# Nanobody interface variants against RraB

Target, the ribonuclease E inhibitor RraB from Sphingomonas: MADNDWQQQVLMNEAVFSALTSNGEDLSDGRHVIHYFYDGDVNGLKEVLGNDGYVVSSTQASPGVIAEIFAVTDRNWSESEMKKMCDLANRFGAEYDGWEASMVRQGKQD

Starting nanobody, numbered sequentially along the chain: EVQLVESGGGLVQAGGSLRLSCVASGINDGYGSQAWYRQPPGNERDWVATIRNKHTDYADSVKGRFTVSRDNAKNTLYLQMNSLEPEDTATYYCWDFLFNIWGQGTLVTVSS

Folding the sequences together gives this model.
């Protein structure tokens, strides 16, 4: 059931990086990151992630966890982050459903 | 510069249906959260629905009547609105987390 493959997630990171850089973002900027987990031991996940500096909350429709953090989202960070998230998801029987990051330059113009 | 453009709004009788579209001009490769919000006349902007990958979520007031979907090939977010009620009258906005921007909105008016 919950068998998260961090190497597969690292491959998926390229879509996020492509979207950021194609729209003129600099990966060396810090930005808002959201991680998504579904099913599993929601309370266990929230506790560990919260202790690790993430702002955690529950998903609304399906059982799950949202974990938020500001990070410099370069490729080294993303590889270690995917290992961490997949390991946590596997530990708590959850599906890690990836992450997203926001642009910062467009938002500042608002 | 990335823009979101909503369309499909208009006047419809109560009980009717409309499908809203939101086209993004930027590249997101289908990754990330997109949402619909609405602002009824004289009121605050309220969340309506969110989609990310295959996961969807809805405000209680629209569950069972509205469906959010995305066509990644067309870079388009949709909101199918069925069984419309006068209370659904609002300007509907799409929002994209990656781009951190809002569209200009499309007006939906539901007459009784």
């Amino acid at each position: 059931m919950a068998d998260n493959d961090w190497q597969q997630q690292v491959l998926m990171n390229e879509a996020v990086f492509s979207a950021l850089t194609s729209n003129g973002e600099d990966l060396s900027d810090g930005r808002h990151v959201i991680h998504y987990f579904y099913d599993g031991d929601v309370n266990g996940l929230k506790e560990v992630l919260g202790n690790d500096g993430y702002v955690v909350s529950s998903t609304q429709a399906s059982p799950g966890v949202i974990a938020e953090i500001f990070a410099v989202t370069d490729r080294n960070w993303s590889e270690s982050e995917m290992k961490k998230m997949c390991d946590l998801a596997n530990r708590f029987g959850a599906e890690y459903d990836g992450w997203e990051a926001s642009m910062v330059r467009q938002g500042k113009q608002d | 510069e990335v823009q979101l453009v909503e369309s499909g709004g208009g006047l419809v009788q109560a009980g009717g249906s409309l499908r809203l579209s939101c086209v993004a001009s930027g590249i997101n490769d289908g990754y990330g959260s997109q949402a619909w919000y609405r602002q009824p006349p004289g009121n605050e902007r309220d969340w309506v629905a969110t989609i990310r990958n295959k996961h969807t979520d809805y405000a209680d007031s629209v569950k069972g009547r509205f469906t959010v979907s995305r066509d990644n090939a067309k870079n388009t977010l949709y909101l199918q609105m069925n069984s419309l009620e006068p209370e659904d009258t609002a300007t509907y906005y799409c929002w994209d987390f990656l781009f951190n921007i809002w569209g200009q909105g499309t007006l939906v008016t539901v007459s009784s």

All structures and outcomes are computational predictions assessed at the binding interface, not measurements.

## Trial 1: D57E

Carrying D57E in CDR2, the nanobody is probably a stronger binder than the starting design. D57 lies against target Q60 and hydrogen-bonds to the target A61 backbone. E57 spans target T59, Q60 and A61 and bonds to the Q60 backbone, so its extra methylene likely improves its reach along this loop. The variant becomes the parent sequence, the best design so far and the basis for further replacements.

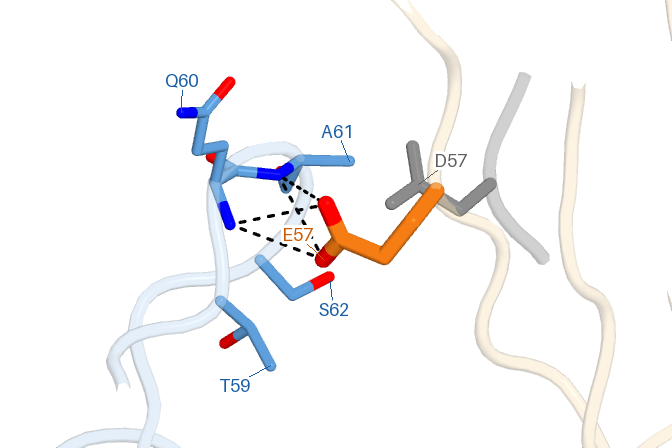
D57E beside target T59, Q60, A61 and S62, with the old side chain gray, the new one orange and target residues blue. These views use one predicted model apiece and draw its polar contacts as dashes; the text counts only contacts that most of the models share.

## Trial 2: Y31V and H55R

Benchmarked against the parent sequence, the variant with Y31V in CDR1 and H55R in CDR2 ranks higher for predicted binding. Neither residue at binder position 31 makes a persistent contact. R55 stays against target Y38 and trades the histidine's hydrogen bond to target D97 for a salt bridge with target E95. Binder N28 and D29 also gain contacts with a target helix. A long cation plausibly suits the acidic strand, although its effect is not isolated. Both replacements are carried forward.

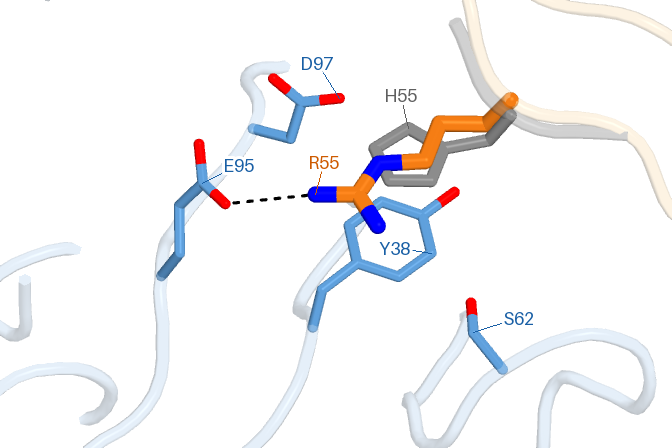
H55R with target Y38, S62, E95 and D97.

## Trial 3: L98I and F99L

The predicted effect of L98I and F99L, both in CDR3, is a decrease in binding. Both positions keep their contacts with target M103, and I98 adds one with target E100. However, binder N28 and D29 lose contacts with target S18, A19 and S22, which may outweigh the gains. The parent sequence is retained.

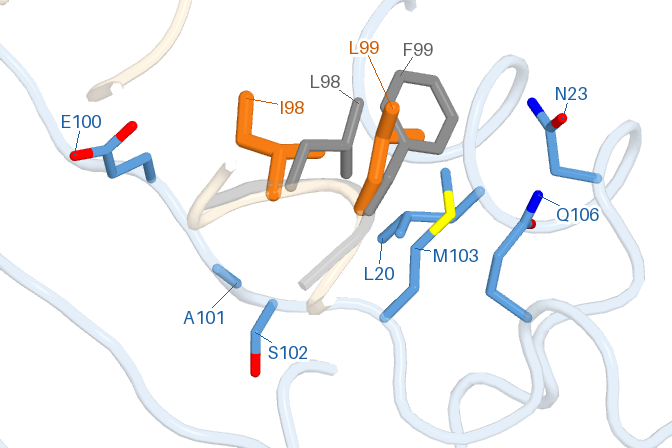
L98I and F99L near target L20, N23, E100 and M103.

## Trial 4: N28T, R55H and E57D

Relative to the parent sequence, N28T in CDR1 with R55H and E57D in CDR2 is predicted to disfavor complex formation. T28 loses the hydrogen bond to the target S22 backbone, H55 the salt bridge to target E95, and D57 the bond to the target A61 backbone. These losses agree with a preference for longer side chains at binder positions 55 and 57. None of the replacements is kept.

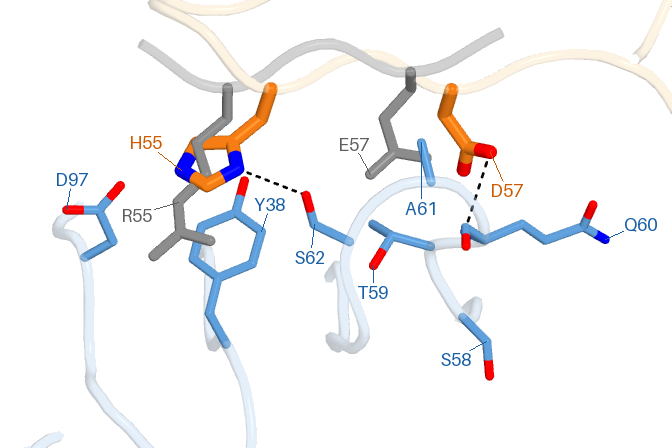
E57D and R55H near target Y38, T59, Q60, A61 and D97.

## Trial 5: G32N, E57H and L98W

Carrying G32N in CDR1, E57H in CDR2 and L98W in CDR3, the nanobody is predicted to bind more weakly than the parent sequence. The pose shifts, and H57 leaves target T59, Q60 and A61 for F37, Y38, G64 and I66. W98 gains contacts with target A19, L20, N23 and M103, while N32, like glycine, only grazes target E100. The new packing apparently does not offset the lost loop bonds and CDR1 helix contacts. The variant is discarded.

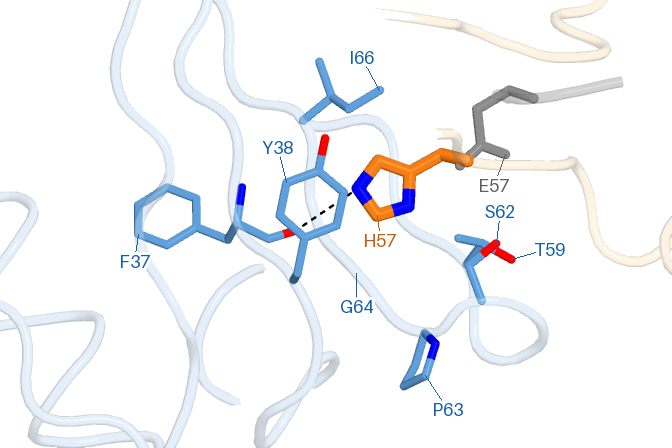
E57H with target F37, Y38, G64 and I66.

## Trial 6: G32Q and S33V

The variant with G32Q and S33V in CDR1 ranks far below the parent sequence for predicted binding. No reliable binding mode emerges. In the parent sequence, S33 hydrogen-bonds to target E100 through both side chain and backbone. Valine lacks the hydroxyl, a plausible cause, although Q32 may contribute. Neither replacement is kept.

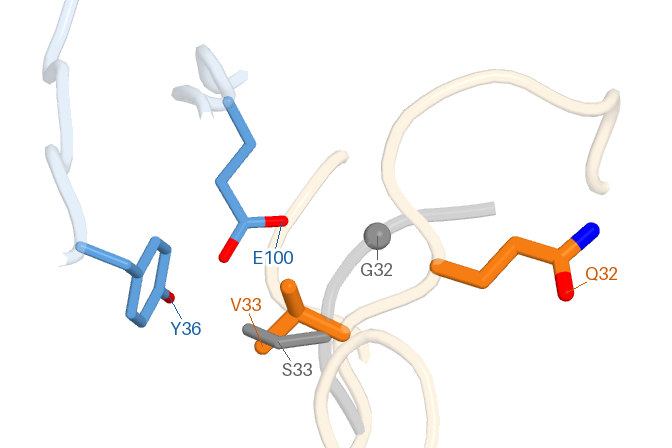
S33V and G32Q, laid onto the earlier pose, with target Y36 and E100.

## Trial 7: R52Y, F97I and L98S

For R52Y in CDR2 with F97I and L98S in CDR3, the predicted change is a large decrease in binding. The complex cannot be modelled with confidence. Tyrosine cannot reproduce the R52 salt bridge with target D97, and isoleucine removes the ring that lies against target H32, I34 and E100 to S102. Either loss could matter, as could the smaller S98. The parent sequence stands.

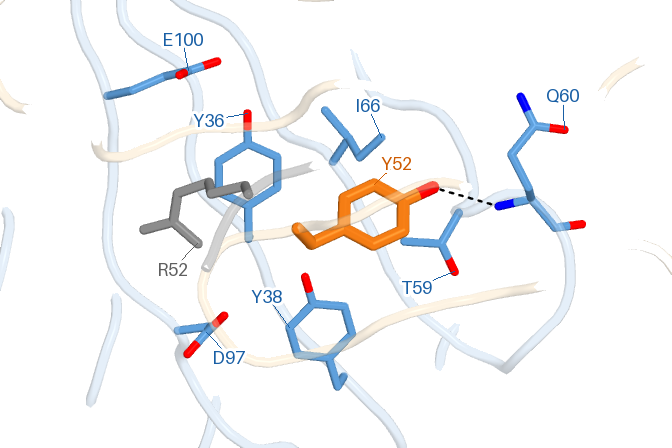
R52Y near target Y36, Y38, D97 and E100.

## Trial 8: F97K and N100L

F97K and N100L in CDR3 are predicted to strongly disfavor complex formation relative to the parent sequence. The variant has no dependable placement. Binder N100 only brushes target S102 and M103, so the likelier cause is exchanging the well-packed F97 ring for a flexible, charged chain. Both replacements are dropped.

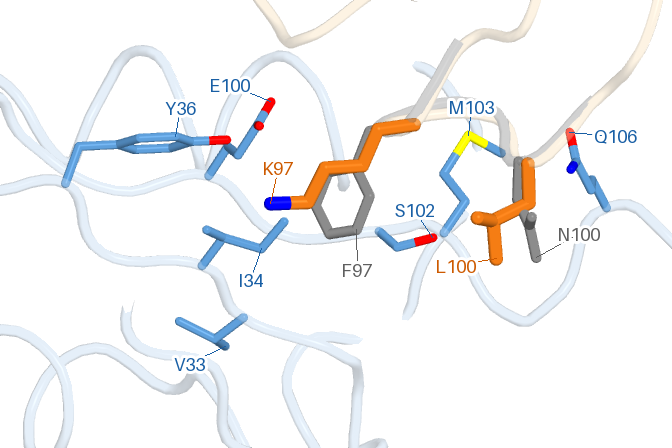
F97K and N100L, laid onto the earlier pose, near target I34, E100, S102 and M103.

## Trial 9: E57V and I101V

With E57V in CDR2 and I101V in CDR3, the nanobody is probably a much weaker binder than the parent sequence. Its position on the target is unresolved. Binder I101 has only marginal contact with target Q106, whereas E57 bonds to the backbone of target Q60 and A61. A short, nonpolar valine side chain cannot do so, which points to E57V without isolating it. The parent sequence is unchanged.

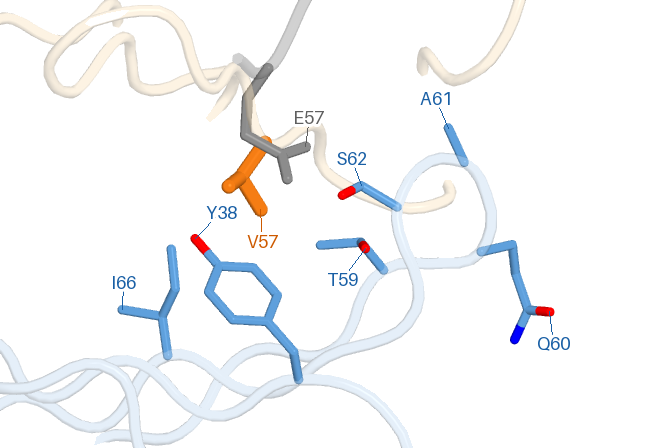
E57V beside target Y38, T59, Q60, A61 and S62.

## Trial 10: D29S, R52Y and F99K

Against the parent sequence, the variant with D29S in CDR1, R52Y in CDR2 and F99K in CDR3 ranks far lower for predicted binding. No credible complex is obtained. The original residues contact target S18, A19 and N23 (binder D29), target Y36 and D97 (binder R52), and target M103 (binder F99). R52Y recurs from trial 7, suggesting that the arginine matters, but again it is not tested alone. The variant is set aside.

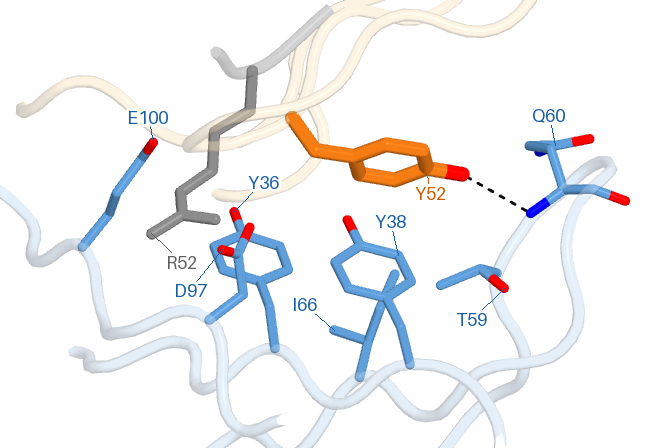
R52Y with target Y36, Q60, D97 and E100.

## Trial 11: S33N and T56L

The computed effect of S33N in CDR1 and T56L in CDR2 is a sharp drop in binding. The binding mode becomes uncertain. Binder T56 scarcely reaches target A61, so suspicion falls on the bond between binder S33 and target E100. Asparagine can donate hydrogen bonds but is larger, and with trial 6 this suggests a site suited to a small hydroxyl. Neither replacement is adopted.

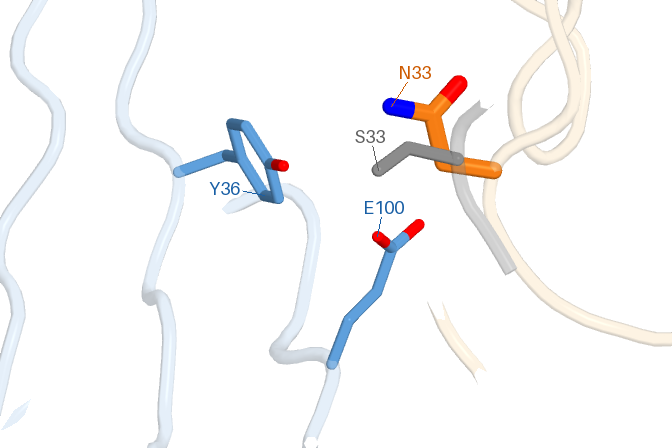
S33N with target Y36 and E100.

## Trial 12: E57D and N100D

Relative to the parent sequence, E57D in CDR2 with N100D in CDR3 seems, in the prediction, to strongly disfavor complex formation. No trustworthy pose results. D57 shortens the reach toward the target's T59 to A61 loop, and D100 adds negative charge near an already acidic target. Earlier designs with D57 do have a defined pose, so shortening alone is an incomplete explanation. The parent sequence is retained.

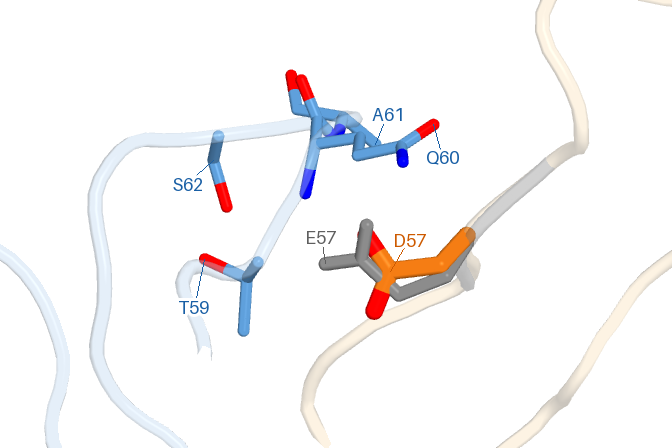
E57D, laid onto the earlier pose, beside target T59, Q60, A61 and S62.

## Trial 13: G32F, N53K and K54R

Carrying G32F in CDR1 with N53K and K54R in CDR2, the nanobody is expected to bind more strongly than the parent sequence. The pose shifts. Where glycine only grazes target E100, F32 rests against target V16, L20 and E100. K53 settles against target D97 and G98, and R54 forms salt bridges with target E95 and D97, where K54 has no lasting contact. Binder V31 and framework W47 gain contacts as N28 and D29 lose theirs. Hydrophobic filling and charge pairing may both help. This variant becomes the parent sequence.

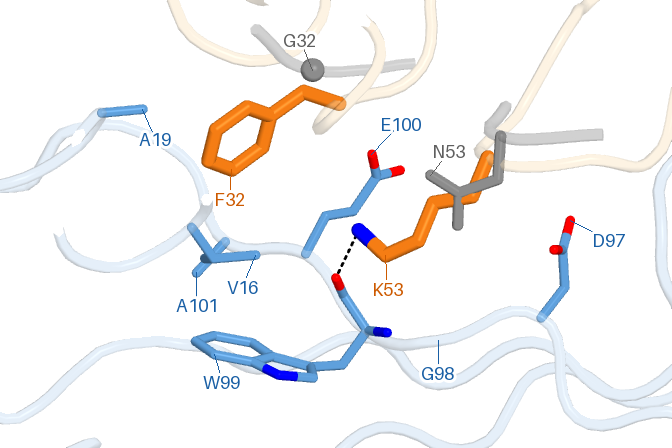
N53K and G32F near target V16, D97, G98 and E100, with the old binder laid onto the new pose.

## Trial 14: F32G

Benchmarked against the new parent sequence, the F32G variant in CDR1 ranks far lower for predicted binding. Glycine gives up the packing against target V16 and L20 and keeps only marginal contact with target E100. Binder T50 and R52 also lose hydrogen bonds to target Q60. This single replacement isolates F32 as important in this background, probably because its ring fills space between the target's helix and strand. F32 is retained.

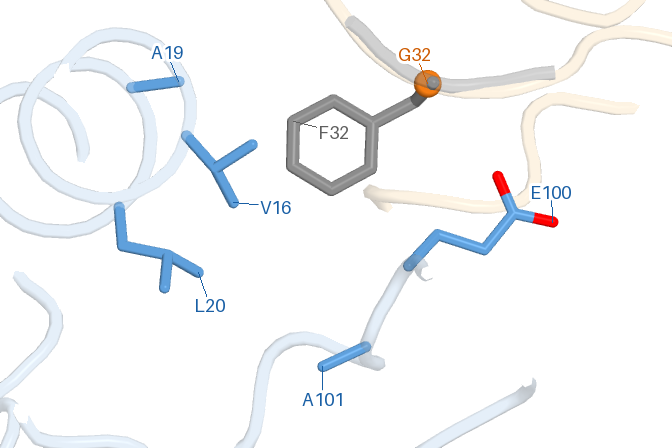
F32G with target V16, A19, L20, E100 and A101.

## Trial 15: R52S, R54K and R55K

For R52S, R54K and R55K in CDR2, the predicted change is a large loss of binding. The nanobody cannot be placed reliably. In the parent sequence, R52 hydrogen-bonds to target Y36, Y38 and Q60 and pairs with target E100, while R54 and R55 together bridge to target D39, E95 and D97. Serine lacks the reach and charge, and lysine lacks arginine's planar, multidentate group. These effects cannot be separated, and all the arginines stay.

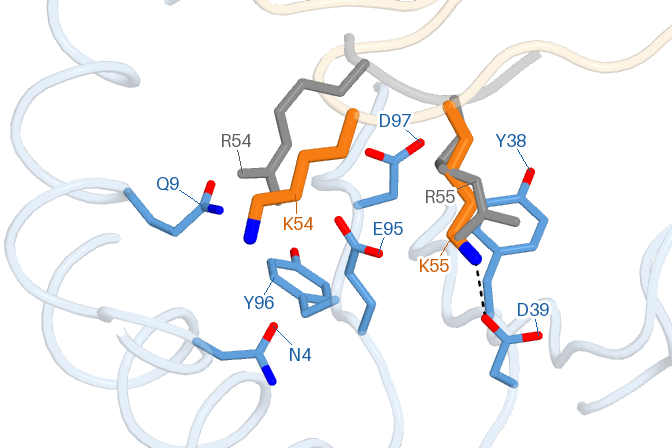
R55K and R54K near target Y38, D39, E95 and D97.

## Trial 16: R52K, E57D and F99Y

R52K and E57D in CDR2 with F99Y in CDR3 are predicted to strongly disfavor complex formation relative to the parent sequence. No well-defined complex emerges. E57 now bonds to target Y38 and the backbone of target Q60, A61 and S62, and F99 lies against target N23 and M103. All the replacements are conservative, suggesting that length and geometry matter beyond charge or aromaticity. None is kept.

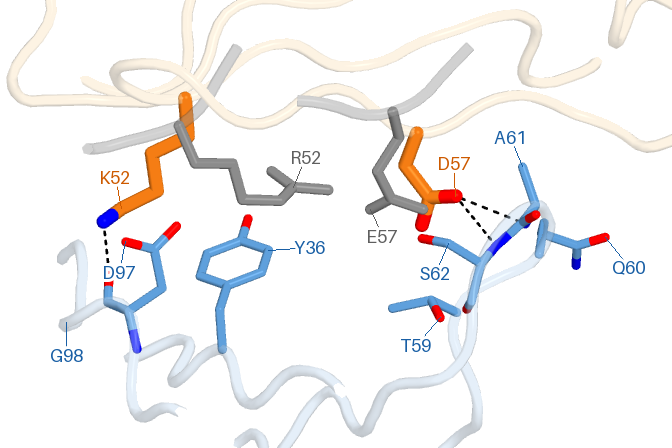
E57D and R52K near target Y36, Q60, A61, S62 and D97.

## Trial 17: R55G, Y58F and F99W

With R55G and Y58F in CDR2 and F99W in CDR3, the nanobody is probably a weaker binder than the parent sequence. G55 loses the salt bridges to target D39 and E95 and the packing against target Y38. The pose shifts, and binder V31 and F32 leave target V16. F58 gains a backbone hydrogen bond to target Q60, and W99 trades target N23 for Q106, apparently without compensating. The variant is discarded.

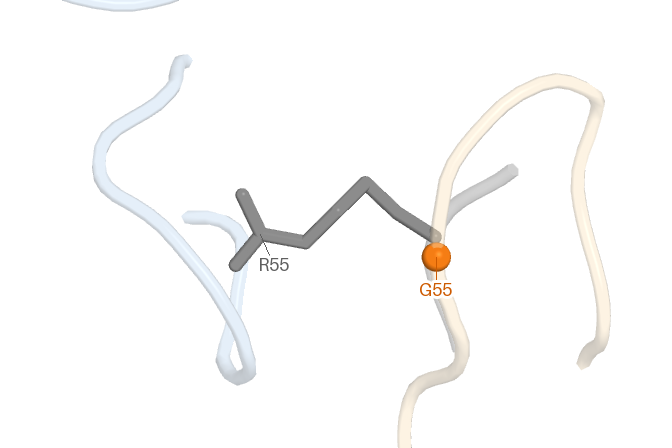
R55G, with the old binder laid onto the new pose and no target residue close enough to be drawn.

## Trial 18: N28T and D29L

The variant with N28T and D29L in CDR1 ranks above the parent sequence for predicted binding. Neither position contacts the target persistently before or after, so direct contacts do not explain the result. Nearby, binder V31 moves from target A15 to A19, and F32 gains target W99 and A101, which may reflect a reseated loop. Both replacements are carried forward.

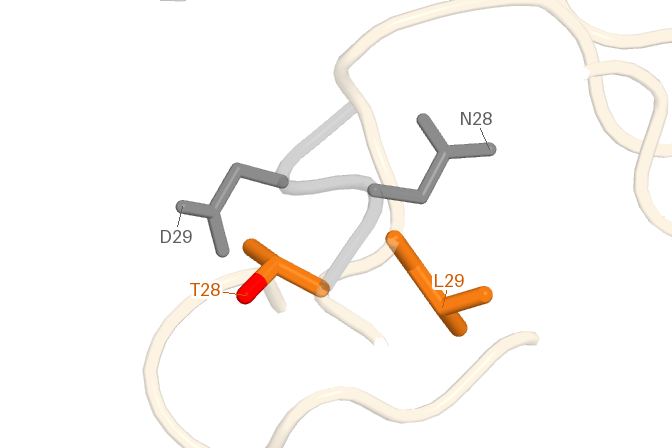
N28T and D29L, with no target residue close enough to be drawn.

## Trial 19: R54Y and R55G

The predicted effect of R54Y and R55G in CDR2 is a large decrease in binding. No convincing binding mode remains. The replacements remove the positive charges that pair with target E95 and D39, probably leaving this acidic patch without a partner. The parent sequence stands.

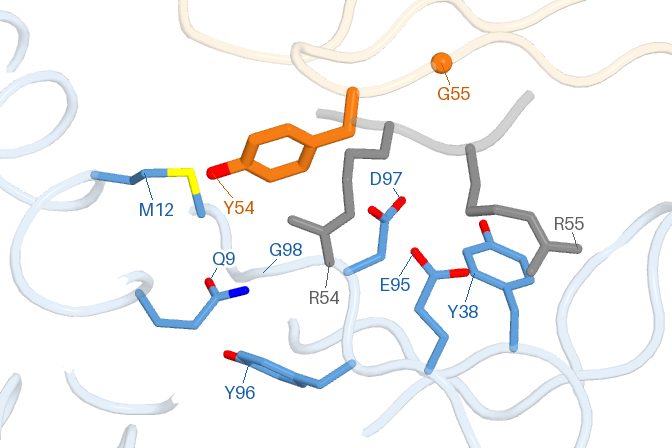
R54Y and R55G near target Y38, E95, D97 and G98.

## Final design

The best design comes from trial 18 and carries N28T, D29L, Y31V, G32F, N53K, K54R, H55R and D57E. It ranks far above the starting nanobody for predicted binding, and its interface is modelled with confidence.

Final sequence: EVQLVESGGGLVQAGGSLRLSCVASGITLGVFSQAWYRQPPGNERDWVATIRKRRTEYADSVKGRFTVSRDNAKNTLYLQMNSLEPEDTATYYCWDFLFNIWGQGTLVTVSS

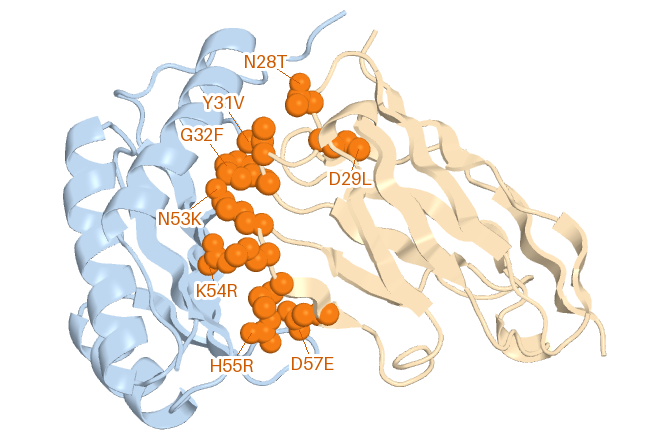
The final complex, with the target pale blue, the binder pale orange and side chains that differ from the start as orange spheres.

## What the target wants from a binder

The predictions favor a basic CDR2 against the target's acidic sheet. Binder R54 and R55 pair with target E95, R55 also reaches target D39, and R52 joins target Y36, Y38 and E100. Binder position 57 favors glutamate, long enough to bond along the backbone of target Q60 to S62.

In CDR1, the predictions favor phenylalanine at position 32, between target V16 and W99 to A101, and a small hydroxyl at position 33 for target E100. In CDR3, they favor keeping F97 against target I34, with hydrophobic L98 and F99 against target M103.

The changes to avoid are removing the F32 ring, shortening E57, replacing the CDR2 arginines even with lysine, enlarging S33 and putting charge in place of the CDR3 phenylalanines. Only D57E and F32G are tested alone, so the other preferences are inferred from combined replacements.